An antibody Fv against a Rhizobiaceae lysozyme inhibitor domain protein

The starting design was an antibody Fv that sat across several strands and loops of its target, a C-type lysozyme inhibitor domain-containing protein from Rhizobiaceae. All structures and outcomes here were computed, and none was measured.

Target, possibly one domain of the full protein: MIRRLRVIAGLVAFAAPAMPAMAEDVPTAVYKCDGGSTFTVRFENDTAYVSFPDGKTYDLPVAISGDGFRYEADGVELRGRGEDATLTVPGTAPLVCRAEDAD

Starting design: VH: EVQLVQSGAEVKKPGESLKISCKGSGYDFTYHYIGWVRQMPGKGLEWMGDIYIKDGDTYYSEKFKVQVTISADKSISTAYLQWSSLKASDTAMYYCARDSDKPYVPFAYWGQGTLVTVSS VL: DIVMTQTPLSLSVTPGQPASISCRSSQSLLSPNGQNLLHWYLQKPGQSPQLLIYEASKRFEGVPDRFSGSGSGTDFTLKISRVEAEDVGVYYCMQSAGDPYTFGQGTKVEIK

Numbering runs sequentially along each chain, without an antibody scheme. Binder residues are marked VH or VL, and unmarked residues are the target's.

CDR-H3 lay along the target's Gly66–Asp67–Gly68 loop, with VH Ser100 and VH Tyr104 making backbone hydrogen bonds and VH Asp99 and VH Pro106 resting against Asp67. In CDR-H2, VH Tyr52, VH Asp55 and VH Asp57 gathered around Arg79. Arg81 was flanked by binder tyrosines and formed salt bridges with VH Asp50 and VL Asp99. Further out, VH Tyr31 leaned on Ile64 and Arg70, and VL Pro32 on Phe43. Each step was made on the best design so far, the parent, and compared with it.

The first replacement, VL Asp99Thr, was predicted to be neutral. This CDR-L3 position gave up its salt bridge to Arg81, and the threonine only grazed Asp84. VH Tyr59 and VL Tyr101 also came away from Arg81, while a backbone bond to Gly66 passed from VH Ser100 to VH Tyr31. The salt bridge appeared dispensable, but the parent was retained.

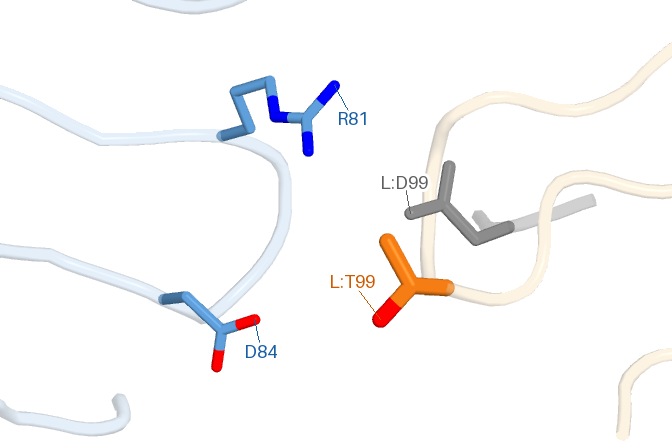
VL Asp99Thr, with the old side chain in gray, the new one in orange, and target Arg81 and Asp84 in blue. In every panel, a dashed line is a polar contact in that particular model; the text follows the consensus of the predictions, so the two can differ.

VH Tyr31Lys + VL Asn33Leu gave a large predicted loss. In the parent, the tyrosine covered Ile64 and Arg70, and the asparagine brushed Pro27, Phe43 and Tyr71. The variant could not be placed reliably on the target. A lysine near Arg70 might be repelled, but this step could not separate the two replacements.

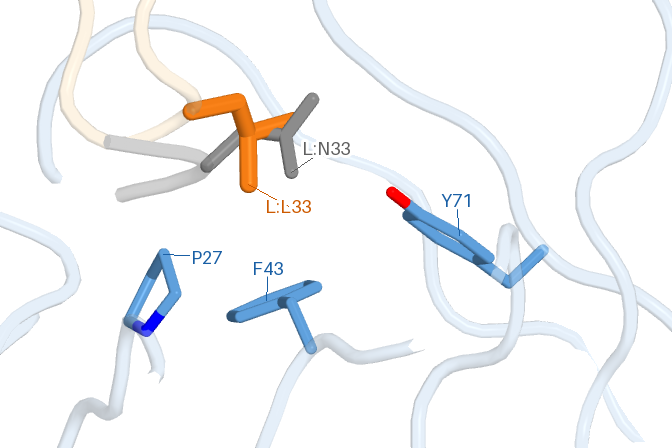
The site of VL Asn33Leu, with target Pro27, Phe43 and Tyr71.

With VH Ser100Asn, predicted affinity decreased sharply. The serine had bonded to Gly66 through its backbone, and the variant had no trustworthy pose to compare. Since asparagine offers the same backbone groups, its larger side chain may have been hard to accommodate where CDR-H3 met the target loop.

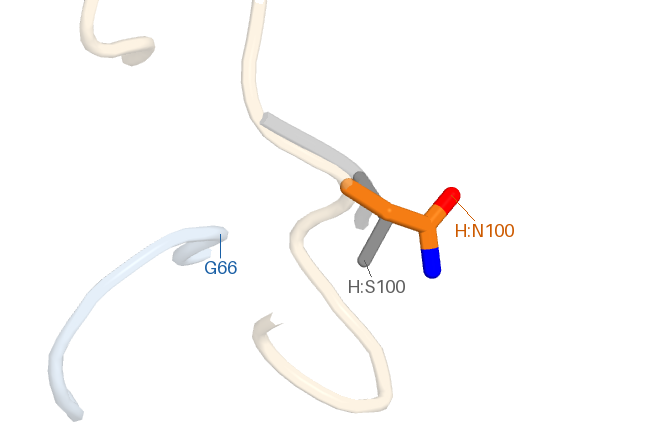
VH Ser100Asn laid onto the parent's pose, beside target Gly66.

VH Tyr33Phe came out level with the parent in the prediction and was not kept. The CDR-H1 ring still lay against Asp67 but no longer against Arg81. In this background, the hydroxyl and the arginine contact seemed to add little.

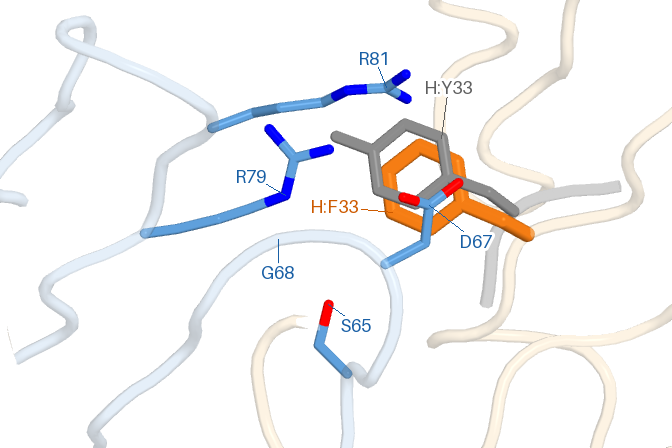
VH Tyr33Phe among target Ser65, Asp67, Gly68, Arg79 and Arg81.

VL Tyr101His was predicted to be beneficial and became the parent. The CDR-L3 tyrosine had packed against and hydrogen-bonded to both Asp67 and Arg81, whereas histidine kept these interactions with Asp67 alone. The VH Ser100 bond to Gly66 and the VH Pro103 contact with Phe69 also disappeared. A smaller polar ring may fit better beside Asp67, though the contacts themselves did not explain the gain.

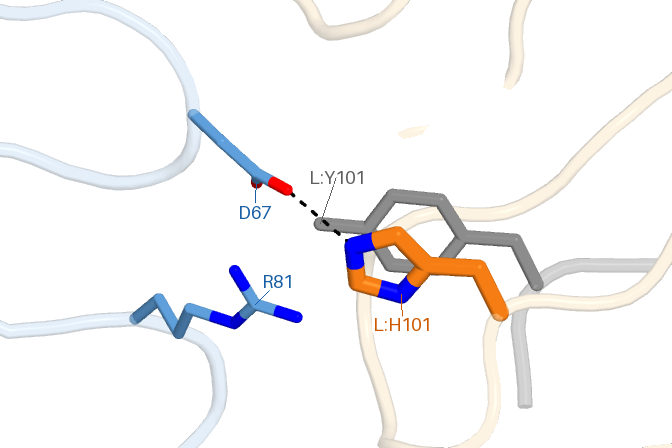
VL Tyr101His with target Asp67 and Arg81.

VH Tyr52Glu came out behind this new parent in the prediction. In place of a ring lying on Arg79, the glutamate made a salt bridge to it, touched Ser65 and Gly66, and hydrogen-bonded to the Gly66 backbone. The pose shifted, however, taking VH Tyr31 off Arg70 and VH Tyr33 off Arg79 and Arg81. The attractive local chemistry probably did not repay the disturbance to CDR-H1.

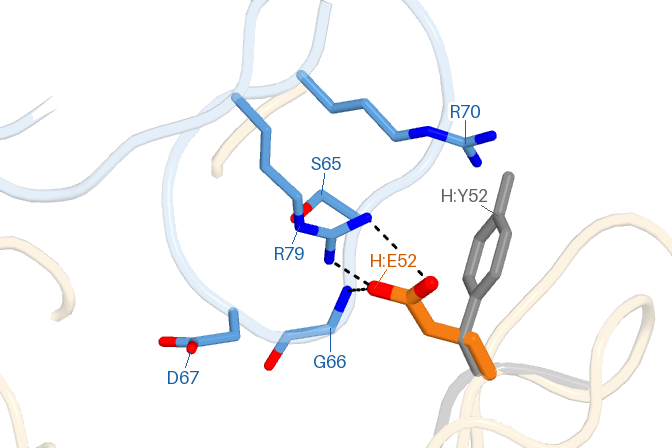
VH Tyr52Glu, with the parent laid onto the new pose, near target Ser65, Gly66, Arg70 and Arg79.

The VH Tyr52Phe + VL Asp99Asn variant was expected to be a much weaker binder. Phenylalanine preserved the packing on Arg79, but the asparagine lost the Arg81 salt bridge and found no lasting partner. VH Asp99 also stopped packing against Asp67, while CDR-H3 gained contacts with Gly66. Losing the same salt bridge had been tolerated with threonine, so charge alone was an unlikely explanation. The missing hydroxyl, the asparagine itself or their combination could have been responsible.

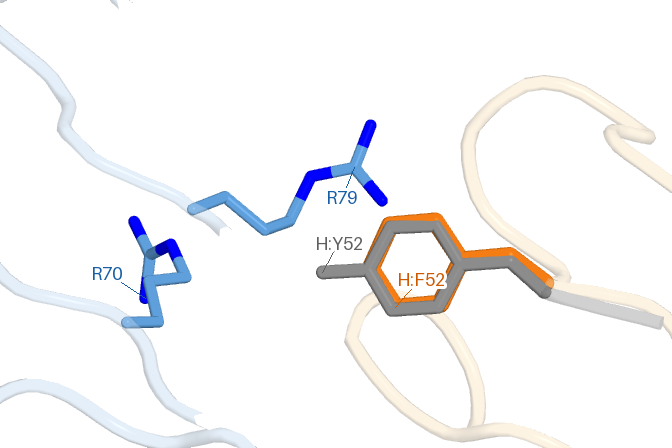
VH Tyr52Phe with target Arg70 and Arg79.

VH Tyr31Asp + VH Asp57Trp was predicted to be strongly deleterious. Neither new residue held a stable contact, so the packing on Arg70 and the salt bridge to Arg79 were both gone. Nearby VH Asp55 lost its bridge to Arg79 too. A bulky indole may have disrupted this acidic patch, though its effect could not be told apart from removal of the tyrosine.

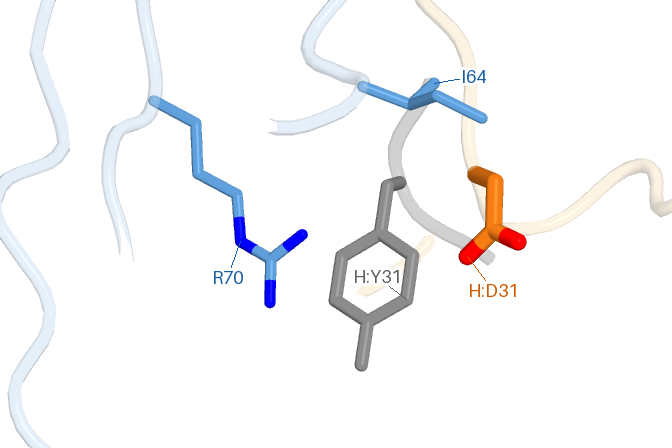
VH Tyr31Asp with target Ile64 and Arg70.

VH Tyr31Ala, made alone, decreased predicted affinity. Alanine no longer reached Arg70 and only skimmed Ile64. Elsewhere, VH Tyr33 left Arg81 and VH Asp57 lost its bridge to Arg79, and new VH Pro103 contacts with Val62 and Phe69 did not compensate. The ring on Arg70 may therefore have helped to seat the neighbouring residues as well.

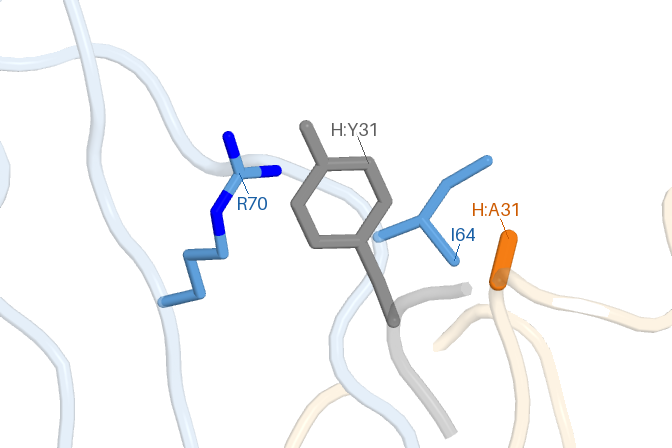
VH Tyr31Ala beside target Ile64 and Arg70.

VH Asp50Trp came out far behind in the prediction. The aspartate had sat close to the like-charged Asp67 while forming a salt bridge with Arg81. Tryptophan removed that repulsion but merely lay against Arg81, and VH Tyr59 lost its own contact with the arginine. Either the salt bridge was worth more than the repulsion cost, or the indole was too large for the site, or both.

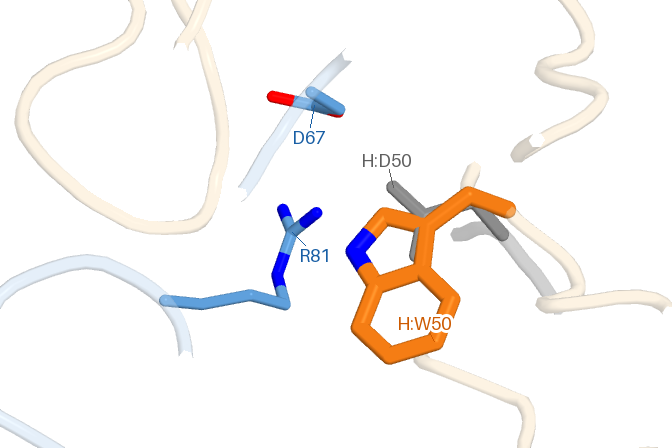
VH Asp50Trp with target Asp67 and Arg81.

VL Asn33Tyr left predicted affinity about the same. In this parent the CDR-L1 asparagine rested on Phe43, and tyrosine extended the contact to Pro27, while VH Tyr104 gained a hydrogen bond to the Gly82 backbone. The added contact brought no evident benefit, and the replacement was not carried forward.

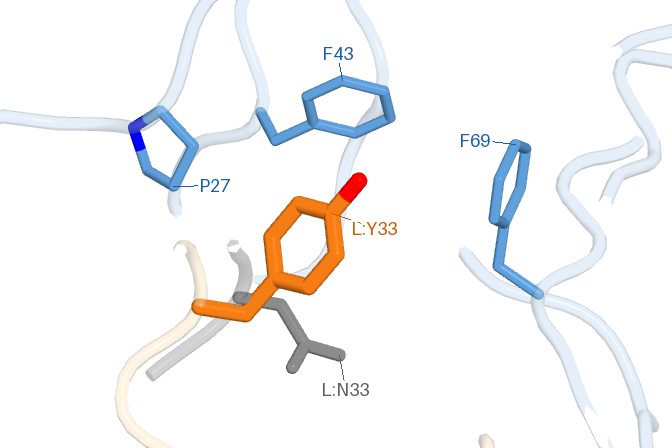
VL Asn33Tyr, with the parent laid onto the new pose, near target Pro27, Phe43 and Phe69.

At the same position, VL Asn33Asp was also predicted to be neutral. Aspartate gave up the packing on Phe43 and just brushed Pro27. With a larger contact and a smaller one faring alike, this patch seemed to contribute little, and the parent stood.

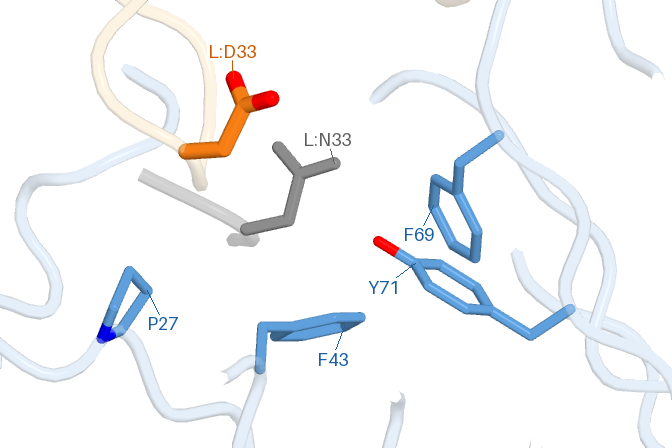
VL Asn33Asp among target Pro27, Phe43, Phe69 and Tyr71.

VH Asp99Asn brought a predicted loss. The CDR-H3 aspartate had fitted against Gly66 and Asp67 and hydrogen-bonded to the Asp67 backbone. Asparagine retained only the Gly66 contact, and VH Pro106 also parted from Asp67. The two side chains are nearly the same size, which suggests that the carboxylate mattered, plausibly as the better acceptor for a backbone NH.

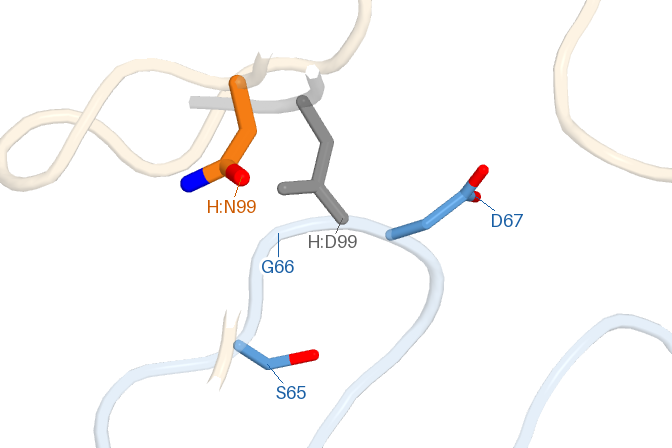
VH Asp99Asn with target Ser65, Gly66 and Asp67.

With VH Ser100Gly, predicted affinity increased, and the variant became the parent. Serine and glycine both made only glancing contact with Ser65 and Gly66, and the visible difference was that VH Pro103 now reached Val62. Taken with the asparagine result, this suggested a position with little room, where removing the side chain or freeing the backbone let CDR-H3 settle more comfortably.

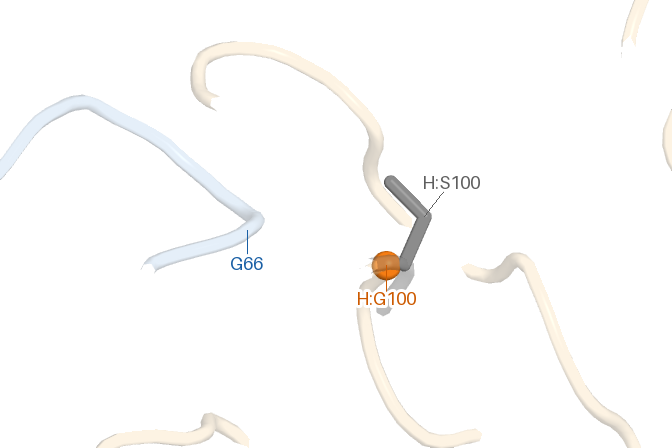
VH Ser100Gly beside target Gly66.

VH Tyr31Glu was predicted to be deleterious. Glutamate exchanged the packing on Arg70 for a salt bridge, and hydrogen bonds appeared from VH Asp99 to Gly66 and from VL His101 to Arg81. However, Arg70 now also lay near the positive VH Lys54. That repulsion may have contributed, but the simplest reading of alanine and glutamate together was that Arg70 was better served by a broad aromatic face.

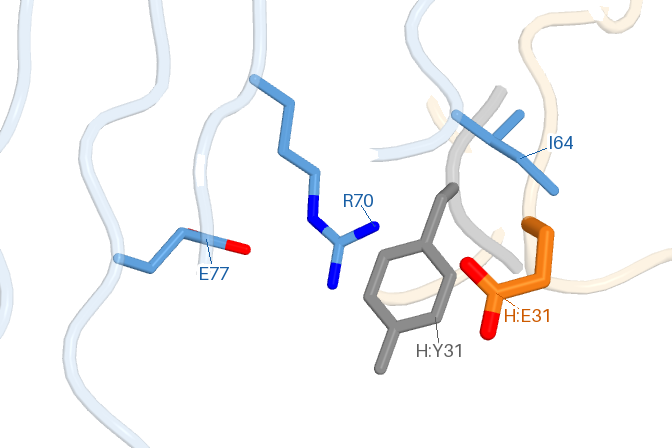
VH Tyr31Glu with target Ile64, Arg70 and Glu77.

VL Gly98Ser + VL Asp99Thr came out ahead in the prediction, and both replacements passed into the parent. VL position 98 had no persistent target contact before or after, and the threonine traded the Arg81 salt bridge for a faint touch. VH Tyr33 gained a hydrogen bond to Arg81 and VH Val105 a backbone bond to Asp67, while packing was lost between VH Tyr59 and Arg81, VH Pro103 and Val62, and VL His101 and Asp67. The benefit may have been indirect, through a reshaped CDR-L3. The threonine alone had been neutral, but on a different parent, so the serine could not be given sole credit.

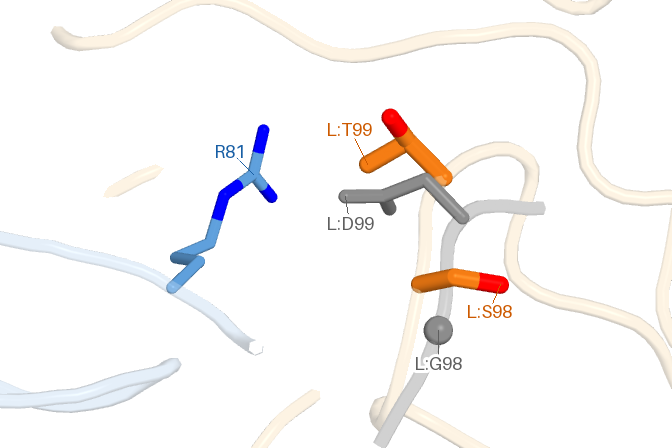
VL Gly98Ser + VL Asp99Thr with target Arg81.

VL Pro32Ile + VL Asn33Leu made no appreciable difference to predicted affinity and was not kept. In this parent the proline lay on Glu83 and Ala99, and the asparagine touched Phe43 and hydrogen-bonded to Tyr71. Isoleucine met Ala29 instead, leucine covered Pro27 and Phe43, and VH Pro106 came off Asp67. CDR-L1 again seemed able to swap contacts at little cost. Tolerance of leucine here also pointed toward VH Tyr31Lys as the likelier cause of the large loss in the second step.

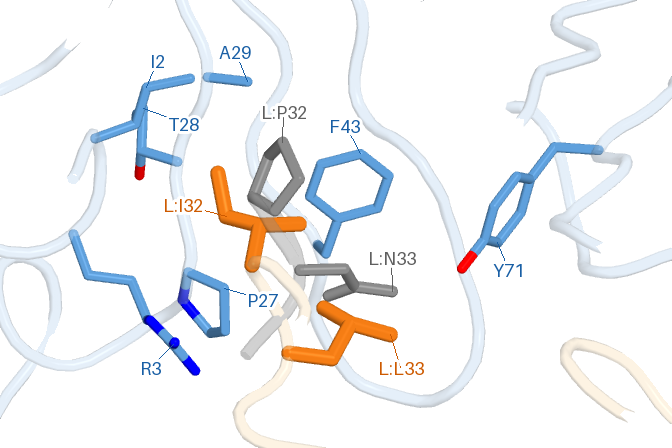
VL Pro32Ile + VL Asn33Leu near target Pro27, Ala29, Phe43 and Tyr71.

The best design overall carried VH Ser100Gly + VL Gly98Ser + VL Asp99Thr + VL Tyr101His. It was expected to be a much stronger binder than the starting design, and its interface was modelled with confidence.

Final design: VH: EVQLVQSGAEVKKPGESLKISCKGSGYDFTYHYIGWVRQMPGKGLEWMGDIYIKDGDTYYSEKFKVQVTISADKSISTAYLQWSSLKASDTAMYYCARDGDKPYVPFAYWGQGTLVTVSS VL: DIVMTQTPLSLSVTPGQPASISCRSSQSLLSPNGQNLLHWYLQKPGQSPQLLIYEASKRFEGVPDRFSGSGSGTDFTLKISRVEAEDVGVYYCMQSASTPHTFGQGTKVEIK

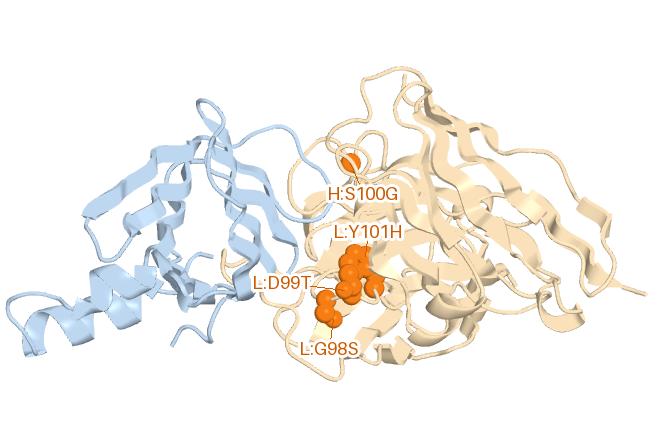
The whole final complex, with the target in pale blue, the binder in pale orange and the side chains that differ from the start as orange spheres.

Taken together, the predictions favored a binder that followed the target's Ser65–Gly68 loop closely. In the final model VH Lys102, VH Tyr104 and VH Val105 did this backbone to backbone, with VH Tyr104 also lying on Phe69 and VH Pro106 on Asp67. Around that loop, the preferred residues were aspartate at VH 99, glycine at VH 100 and histidine at VL 101. The target's arginines were best met by a mixture of rings and acids: VH Tyr31 on Arg70, VH Tyr52 and VH Asp55 on Arg79, and VH Asp50 on Arg81, with VH Tyr33 reaching both Arg79 and Arg81. CDR-L3 did not need an acid at VL 99, and did best with serine and threonine together at VL 98 and 99.

The predictions argued against trading the rings at VH 31 or VH 52 for acids, even when a salt bridge resulted, and against alanine at VH 31, tryptophan at VH 50, or asparagine at VH 99 or VH 100. They were indifferent to extra hydrophobic contact from CDR-L1 near Pro27 and Phe43. What they favored was modest adjustment of the two CDR3 loops, with the heavy chain's aromatic and acidic side chains left in place.